Scientist: The target is a putative bacterial acyl carrier protein, and this site mixes exposed hydrophobic side chains with charged and polar ones. How does a nanobody cover the greasy parts while satisfying their neighbours?

The target sequence is: MEEKLISIFNTVREGSGLGDLTTINDQMDLRKDIGFDSFNLAELTVHVEEEFGVDIFEDGIVNTVGEIKAKLNS

The starting nanobody is: QVQLAETGGGLVQPGGARTLSCAASESISSFNVIGWYRQAPGKPRELVAEILLGKYLLYGDSLKGRFTISRDNAANTVNLQMNNLAPEDTALYYCNARRFVRGGEADYWGQGTQVTVSS

A model of the two together, with the target as the first chain:
Amino acid sequence: MEEKLISIFNTVREGSGLGDLTTINDQMDLRKDIGFDSFNLAELTVHVEEEFGVDIFEDGIVNTVGEIKAKLNS
Amino acid sequence: QVQLAETGGGLVQPGGARTLSCAASESISSFNVIGWYRQAPGKPRELVAEILLGKYLLYGDSLKGRFTISRDNAANTVNLQMNNLAPEDTALYYCNARRFVRGGEADYWGQGTQVTVSS
Repeated sequence: MEEKLISIFNTVREGSGLGDLTTINDQMDLRKDIGFDSFNLAELTVHVEEEFGVDIFEDGIVNTVGEIKAKLNS
Repeated sequence: QVQLAETGGGLVQPGGARTLSCAASESISSFNVIGWYRQAPGKPRELVAEILLGKYLLYGDSLKGRFTISRDNAANTVNLQMNNLAPEDTALYYCNARRFVRGGEADYWGQGTQVTVSS
């Protein structure tokens, strides 16, 4: 799961000219730490649904990597 | 050429309410992200509210509970309901729309509508 998440984050970050992440942790904030603006969040949920079949924003926008993992494990 | 037109600005008393409307020259469903930003004098432009992919709502951190974004597909508008307005909400409010394109995003802005909150 984490390898695929890092790959997705890097795909979205590349579109904004950001460098690649090599690691993530549950406390990382999607906007402050991963560097996603609202358009990147729209890109993110499209890629996550394609990879995992899960709508991580179904119950509202989530803010952290840990919240994404919780949605994917439920 | 996409055009966005904001209406509904003006002078409001503290504690008051106002609805802003953004009309688009093409279907609002054609945008992946559409919503509102604001800029007060001497401050950076900040997110107020957005609709992502036609269904996910994102609000600015300082605005929770007072502002509600919605869309009206029949009128082809995106609306911002602002309640309990305070002087710190005084700003130029911009409509913004974005969509996926090959190699990045297409990004469109309206001219803005001024909201002024004073006693």

Colleague: All structures and binding outcomes here are model predictions, not measurements. Numbering is sequential along each chain, not by an antibody scheme. Each variant is compared with its parent, the best design so far.

Scientist: The binder's Leu58 touches the target's Ser38 and Ile61, its Glu105 touches target Phe39, and its Asp107 has no steady partner. What's the likely effect of L58F, E105A and D107S?

Colleague: Likely a loss in binding. The model cannot place this variant reliably, so no contacts explain which replacement is responsible.

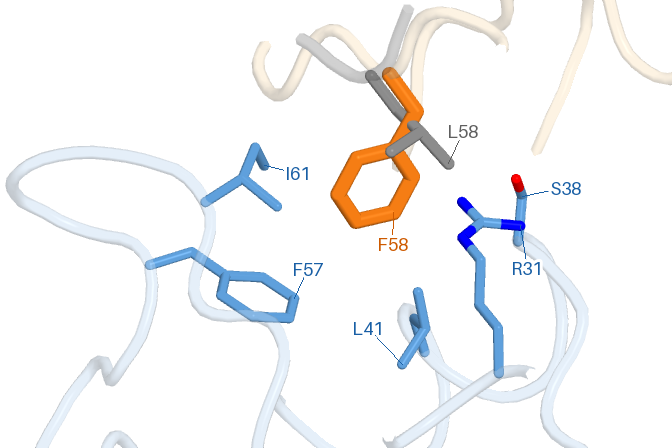
L58F near target Ser38, Leu41 and Ile61, with the old side chain gray, the new one orange and target residues blue. The close-ups each come from a single predicted structure, whose polar contacts are dashed; some don't hold up in repeat predictions, and the text doesn't count them.

Scientist: Phe100, in CDR3, lies against the target's Phe39, Ala42 and Glu43. How's binding affected by F100S?

Colleague: Positively, the model predicts, so this becomes the parent. Ser100 only grazes Phe39, but binder Asn32 now reaches Phe39, Val33 reaches target Ser38, and Leu52 reaches target Ile61, though Leu58 leaves Ser38. Removing the ring may let the other loops settle closer.

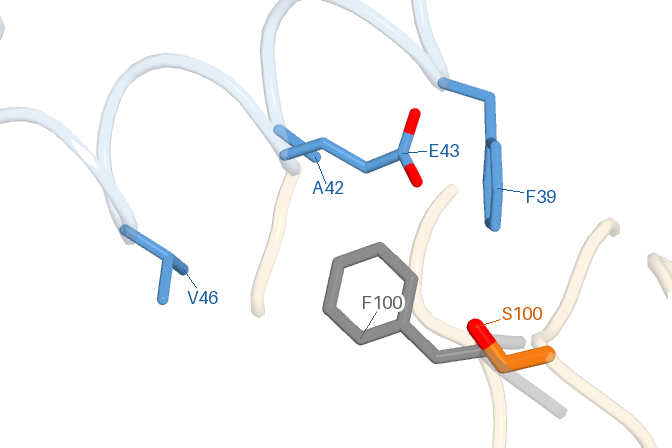
F100S near target Phe39, Ala42 and Glu43.

Scientist: Val33, in CDR1, contacts the target's Ser38 and Phe39. Could V33H give a tighter hold?

Colleague: No, a much looser hold is predicted, with no dependable bound arrangement. A larger, polar ring probably fits poorly where compact valine sits.

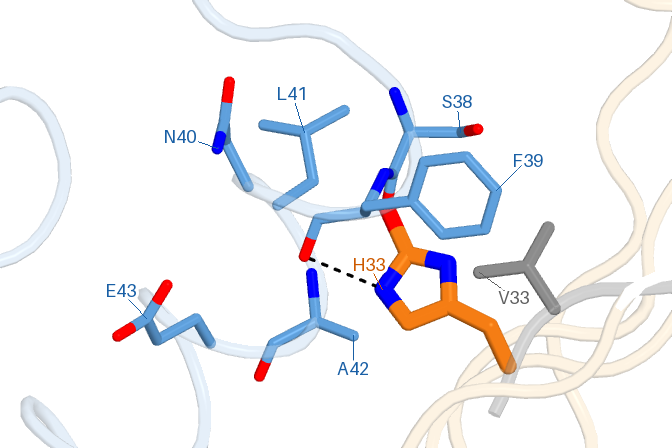
V33H near target Ser38 and Phe39.

Scientist: Leu52, in CDR2, meets the target's Leu41, Ala42 and Ile61. What does L52A do to affinity?

Colleague: It sharply reduces predicted affinity, and the docking becomes uncertain. A lone methyl presumably cannot cover that hydrophobic patch.

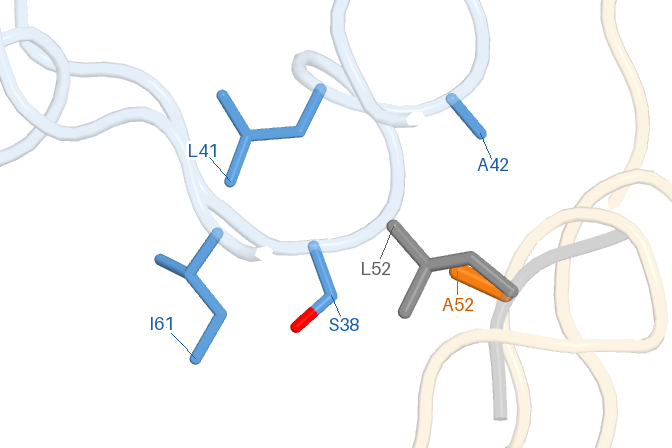
L52A near target Leu41, Ala42 and Ile61.

Scientist: Also in CDR2, Leu53 touches target Ala42, and Leu58 target Ile61. Tyr56 hydrogen-bonds to target Asp55 and lies against it, Phe57 and Ile61. Would L53M, Y56L and L58F together bind any differently from the parent?

Colleague: Yes, far more weakly, by prediction, and no trustworthy complex emerges. Leucine cannot make tyrosine's hydrogen bond, but the other replacements may matter too.

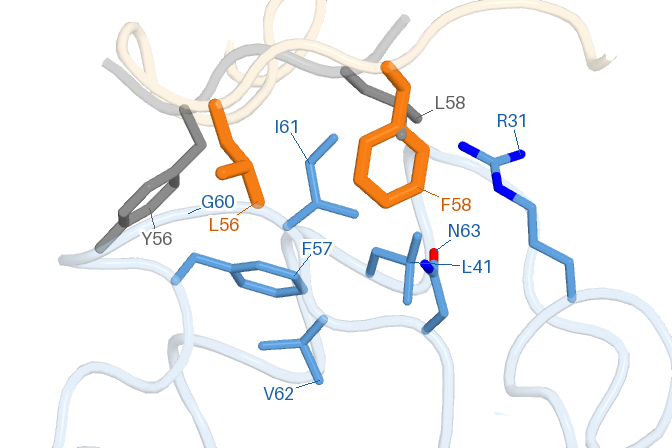
Y56L and L58F near target Leu41, Phe57 and Ile61.

Scientist: How would you characterise the impact of Y56F alone, which removes the hydroxyl facing target Asp55?

Colleague: The modelled bound state is greatly destabilised, and its geometry is unresolved. Since the ring remains, the hydroxyl's bond to that carboxylate looks important.

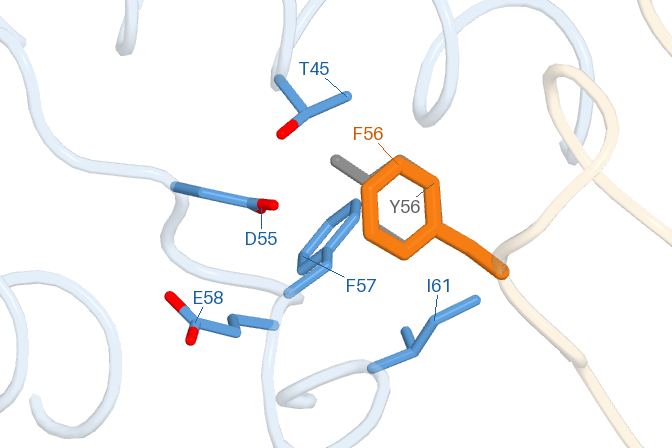
Y56F, laid onto the parent's pose, near target Asp55, Phe57 and Ile61.

Scientist: Binder Leu53 contacts target Ala42, while Leu57 brushes target Ile61 and Leu58 rests on it. What's the likely effect of L53F, L57F and L58I?

Colleague: Likely a large loss in binding, without a reliable placement. All remain hydrophobic, so shape may be the trouble, though no single replacement can be blamed.

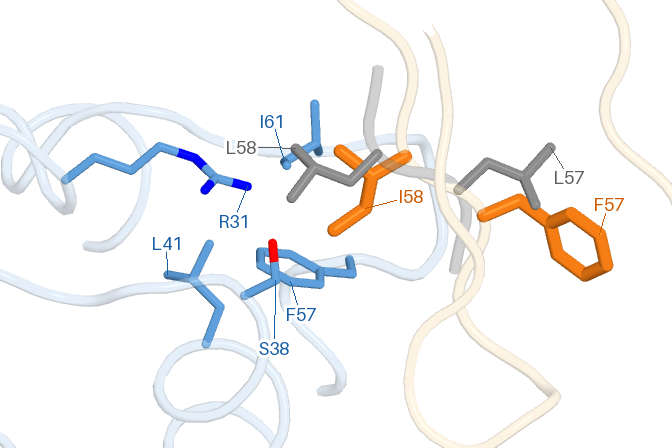
L58I and L57F near target Leu41, Phe57 and Ile61.

Scientist: Glu50, in CDR2, hydrogen-bonds to target Ser38, and Ala106, in CDR3, has no steady contact. How's binding affected by E50N with A106E?

Colleague: Positively, in the prediction, and both carry forward. Asn50 keeps the bond and nestles against Ser38, as binder Leu52 and Leu58 now do. Glu106 finds no steady partner. A shorter residue at 50 may allow a closer approach, but its contribution isn't isolated.

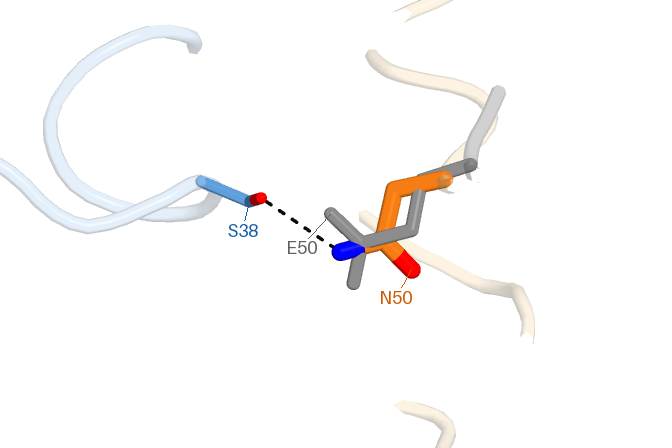
E50N near target Ser38.

Scientist: In this parent, Tyr56 touches target Thr45 as well as Asp55, Phe57 and Ile61. Could Y56R tighten the hold?

Colleague: No, the predicted hold is much looser, with no convincing docking. Arginine could in principle pair with Asp55, but probably cannot reproduce a rigid ring carrying a precisely placed hydroxyl.

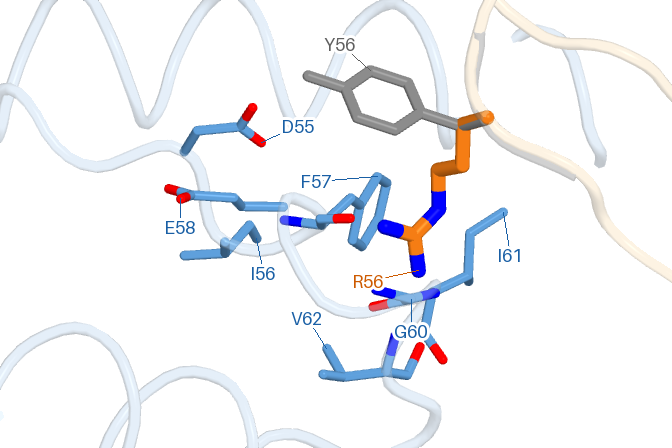
Y56R, laid onto the parent's pose, near target Asp55, Phe57 and Ile61.

Scientist: What does replacing that same tyrosine by Y56V do to affinity?

Colleague: It greatly reduces computed affinity. Val56 still touches target Phe57 and Ile61 but misses Thr45 and Asp55, while binder Leu52 and Leu58 slip off Ser38. Hydrophobic contact alone seems insufficient here.

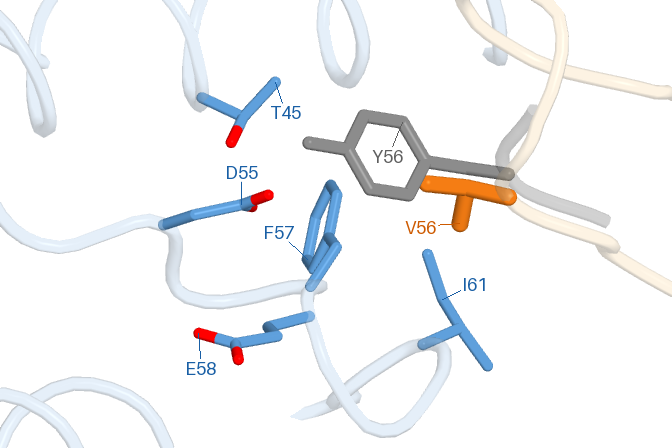
Y56V near target Thr45, Asp55, Phe57 and Ile61.

Scientist: In CDR3, Arg98 forms a salt bridge with target Asp37 and leans on Phe39, which Ser100 grazes. Would R98S with S100G bind any differently?

Colleague: Yes, far more weakly, the model says. The bridge disappears, and both new residues merely skim Phe39. Lost charge pairing, poorer ring coverage or glycine's flexibility could each contribute.

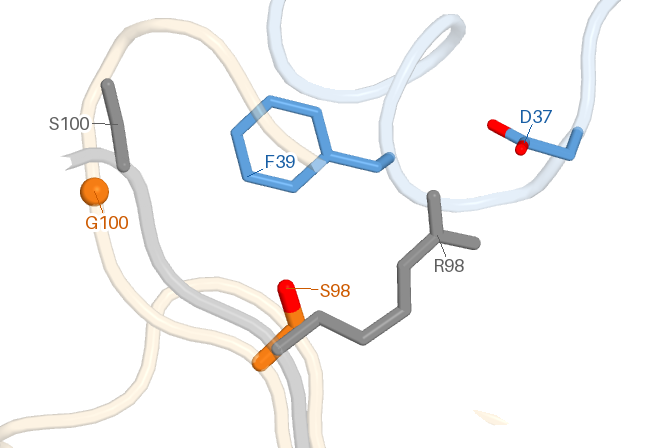
R98S and S100G near target Asp37 and Phe39.

Scientist: Binder Asn50 bonds to target Ser38, Leu58 touches target Ser38 and Ile61, and Glu105 touches target Phe39. How would you characterise the impact of N50Q, L58M and E105Y?

Colleague: The predicted bound state is strongly destabilised. Gln50 keeps the bond without the snug contact, Met58 shifts to target Arg31 and Leu41, and Tyr105 stays on Phe39. Binder Leu52 loses Ser38 and Tyr56 loses Ile61, suggesting that the replacements together unseat CDR2.

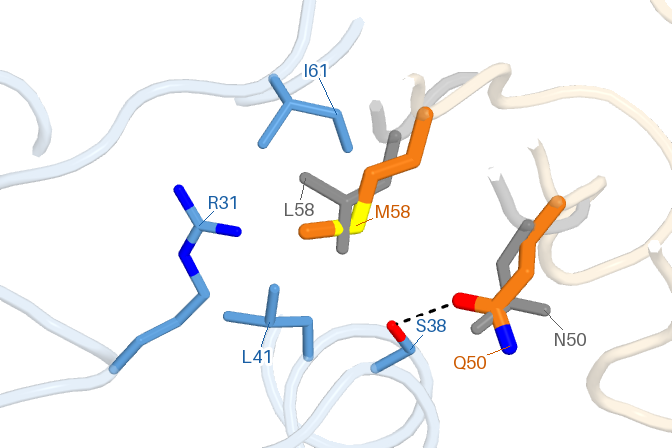
L58M and N50Q near target Arg31, Ser38, Leu41 and Ile61.

Scientist: Asn50 both bonds to and rests against target Ser38. What's the likely effect of N50S?

Colleague: Likely a loss in binding. Ser50 hardly reaches Ser38 and is probably too short to keep the hydrogen bond.

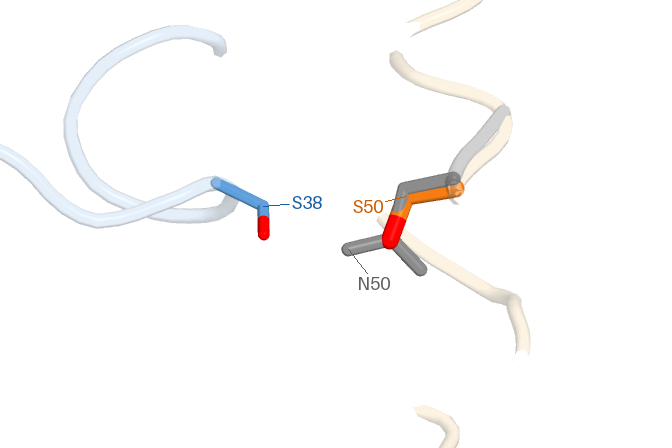
N50S near target Ser38.

Scientist: Binder Asn32 and Glu105 both touch target Phe39, and Asn50 holds Ser38. How's binding affected by N32V, N50D and E105V?

Colleague: Positively, as modelled, making this the new parent. The partners stay the same: both valines touch Phe39, and Asp50 retains the bond and close fit to Ser38. Nonpolar side chains plausibly suit an aromatic ring better, though the credit belongs to the set.

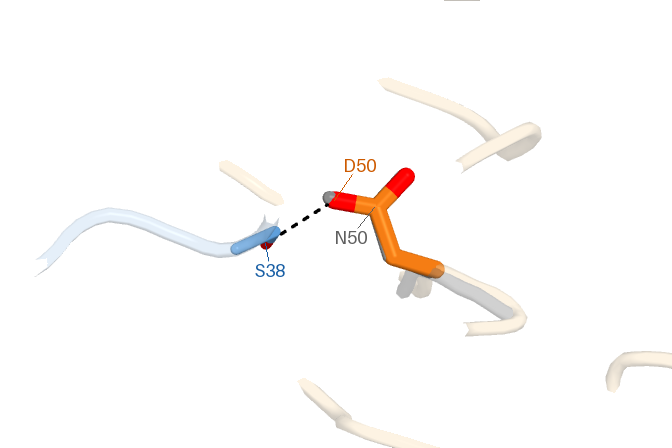
N50D near target Ser38.

Scientist: Leu52 now contacts the target's Ser38, Leu41, Ala42 and Ile61. Arg98 pairs with target Asp37 and touches Phe39, which Ser100 brushes. Could L52I, R98Q and S100A tighten the hold?

Colleague: No, the predicted hold stays similar, so the parent stands. Ile52 loses only Ile61, Gln98 keeps Phe39 without the salt bridge, and Ala100 remains marginal. Binder Leu58 gains target Arg31. The bridge appears dispensable, at least in this combination.

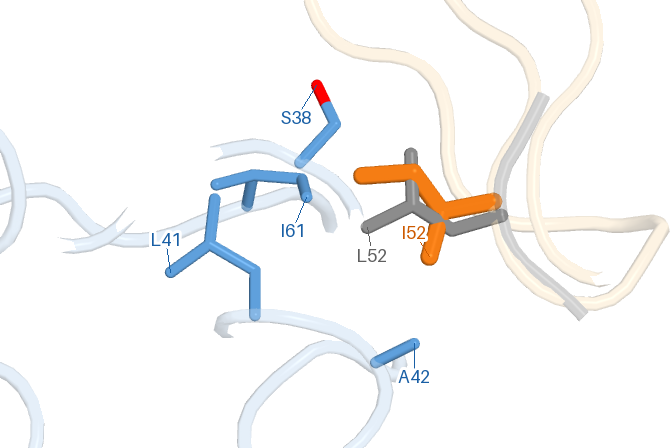
L52I near target Ser38, Leu41, Ala42 and Ile61.

Scientist: Val33 still sits against target Ser38 and Phe39. What does V33N do to affinity?

Colleague: It reduces predicted affinity. Asn33 keeps Phe39 but loses Ser38, although binder Leu58 picks up target Leu41. Valine's branched, nonpolar shape probably fills this spot better than an amide.

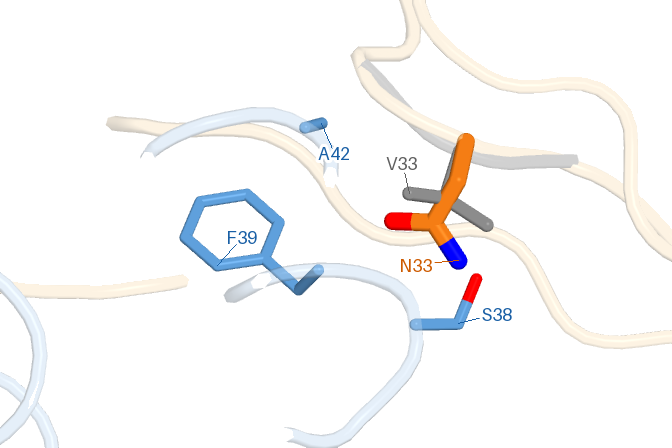
V33N near target Ser38, Phe39 and Ala42.

Scientist: Binder Val32 and Arg98 touch target Phe39, Arg99 skims it, and Arg98 also pairs with Asp37. Would V32D, R98E and R99Y bind any differently?

Colleague: Yes, more weakly, by prediction. Asp32 and Glu98 still touch Phe39, and Tyr99 only skims it, but the bridge is gone. Added negative charge near target Asp37 may be repulsive, though the replacements can't be separated.

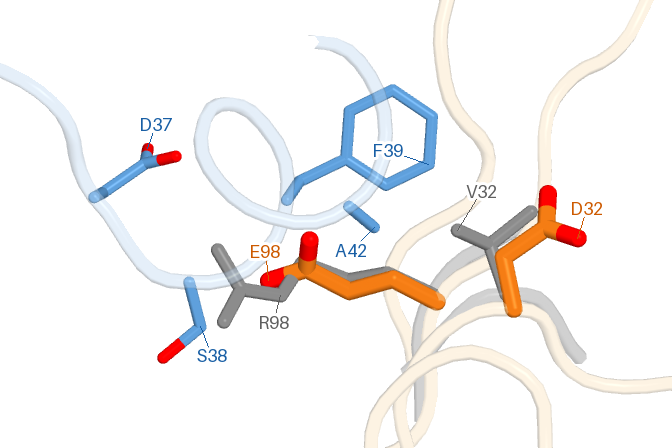
R98E and V32D near target Asp37 and Phe39.

Scientist: Val32 and Val33 both contact target Phe39, and Val33 also meets Ser38. How would you characterise the impact of V32N with V33A?

Colleague: The computed bound state is greatly destabilised. Both keep Phe39, but Ala33 misses Ser38, and binder Leu52 loses target Ala42 and Ile61. Binder Tyr37 gains a hydrogen bond to Ser38 and Leu58 reaches target Leu41, apparently without compensating. Less hydrophobic bulk in CDR1 may let the binder shift.

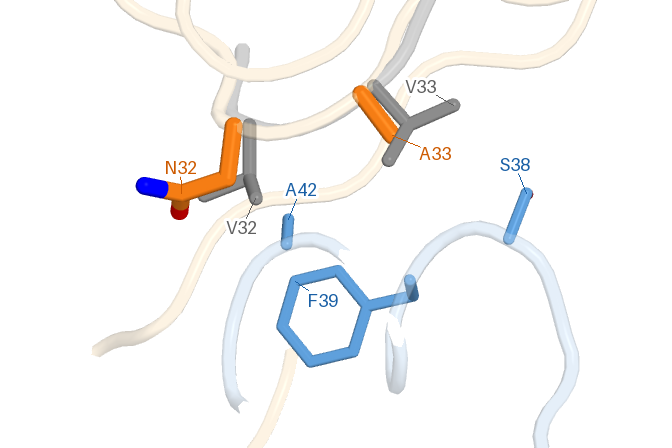
V33A and V32N near target Ser38, Phe39 and Ala42.

Scientist: Which design comes out best overall?

Colleague: The one carrying N32V, E50D, F100S, E105V and A106E relative to the start. It is predicted to bind far better, with a confidently modelled interface.

Its sequence is: QVQLAETGGGLVQPGGARTLSCAASESISSFVVIGWYRQAPGKPRELVADILLGKYLLYGDSLKGRFTISRDNAANTVNLQMNNLAPEDTALYYCNARRSVRGGVEDYWGQGTQVTVSS

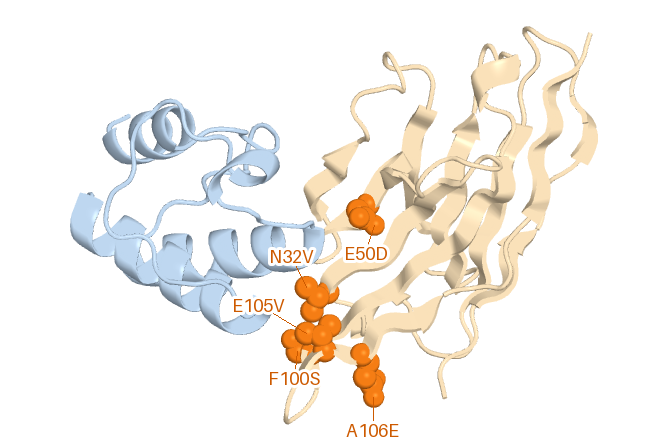
The whole final complex, with the target pale blue, the binder pale orange and side chains differing from the start as orange spheres.

Scientist: So what does this target want from a binder?

Colleague: The predictions favor tyrosine at binder position 56, bonding to target Asp55 while covering Thr45, Phe57 and Ile61. Position 52 needs a leucine-sized hydrophobe over target Leu41 and Ala42. Leucines at 53 and 58 complete that surface, though they are only ever replaced in combination. At 50, the length of aspartate or asparagine seems best for both bonding to and fitting against target Ser38.

Around target Phe39, they favor valine at binder 33, a small residue at 100 and, less certainly, valines at 32 and 105. Binder Arg98 pairs with target Asp37, but glutamine can be tolerated there. Framework Asp61 pairs with target Arg31, and its importance is untested.

They argue against losing the hydroxyl at 56, shrinking 52 to alanine or 50 to serine, putting polar residues at 33 or phenylalanine at 100, and probably against adding negative charge near the target's Asp37.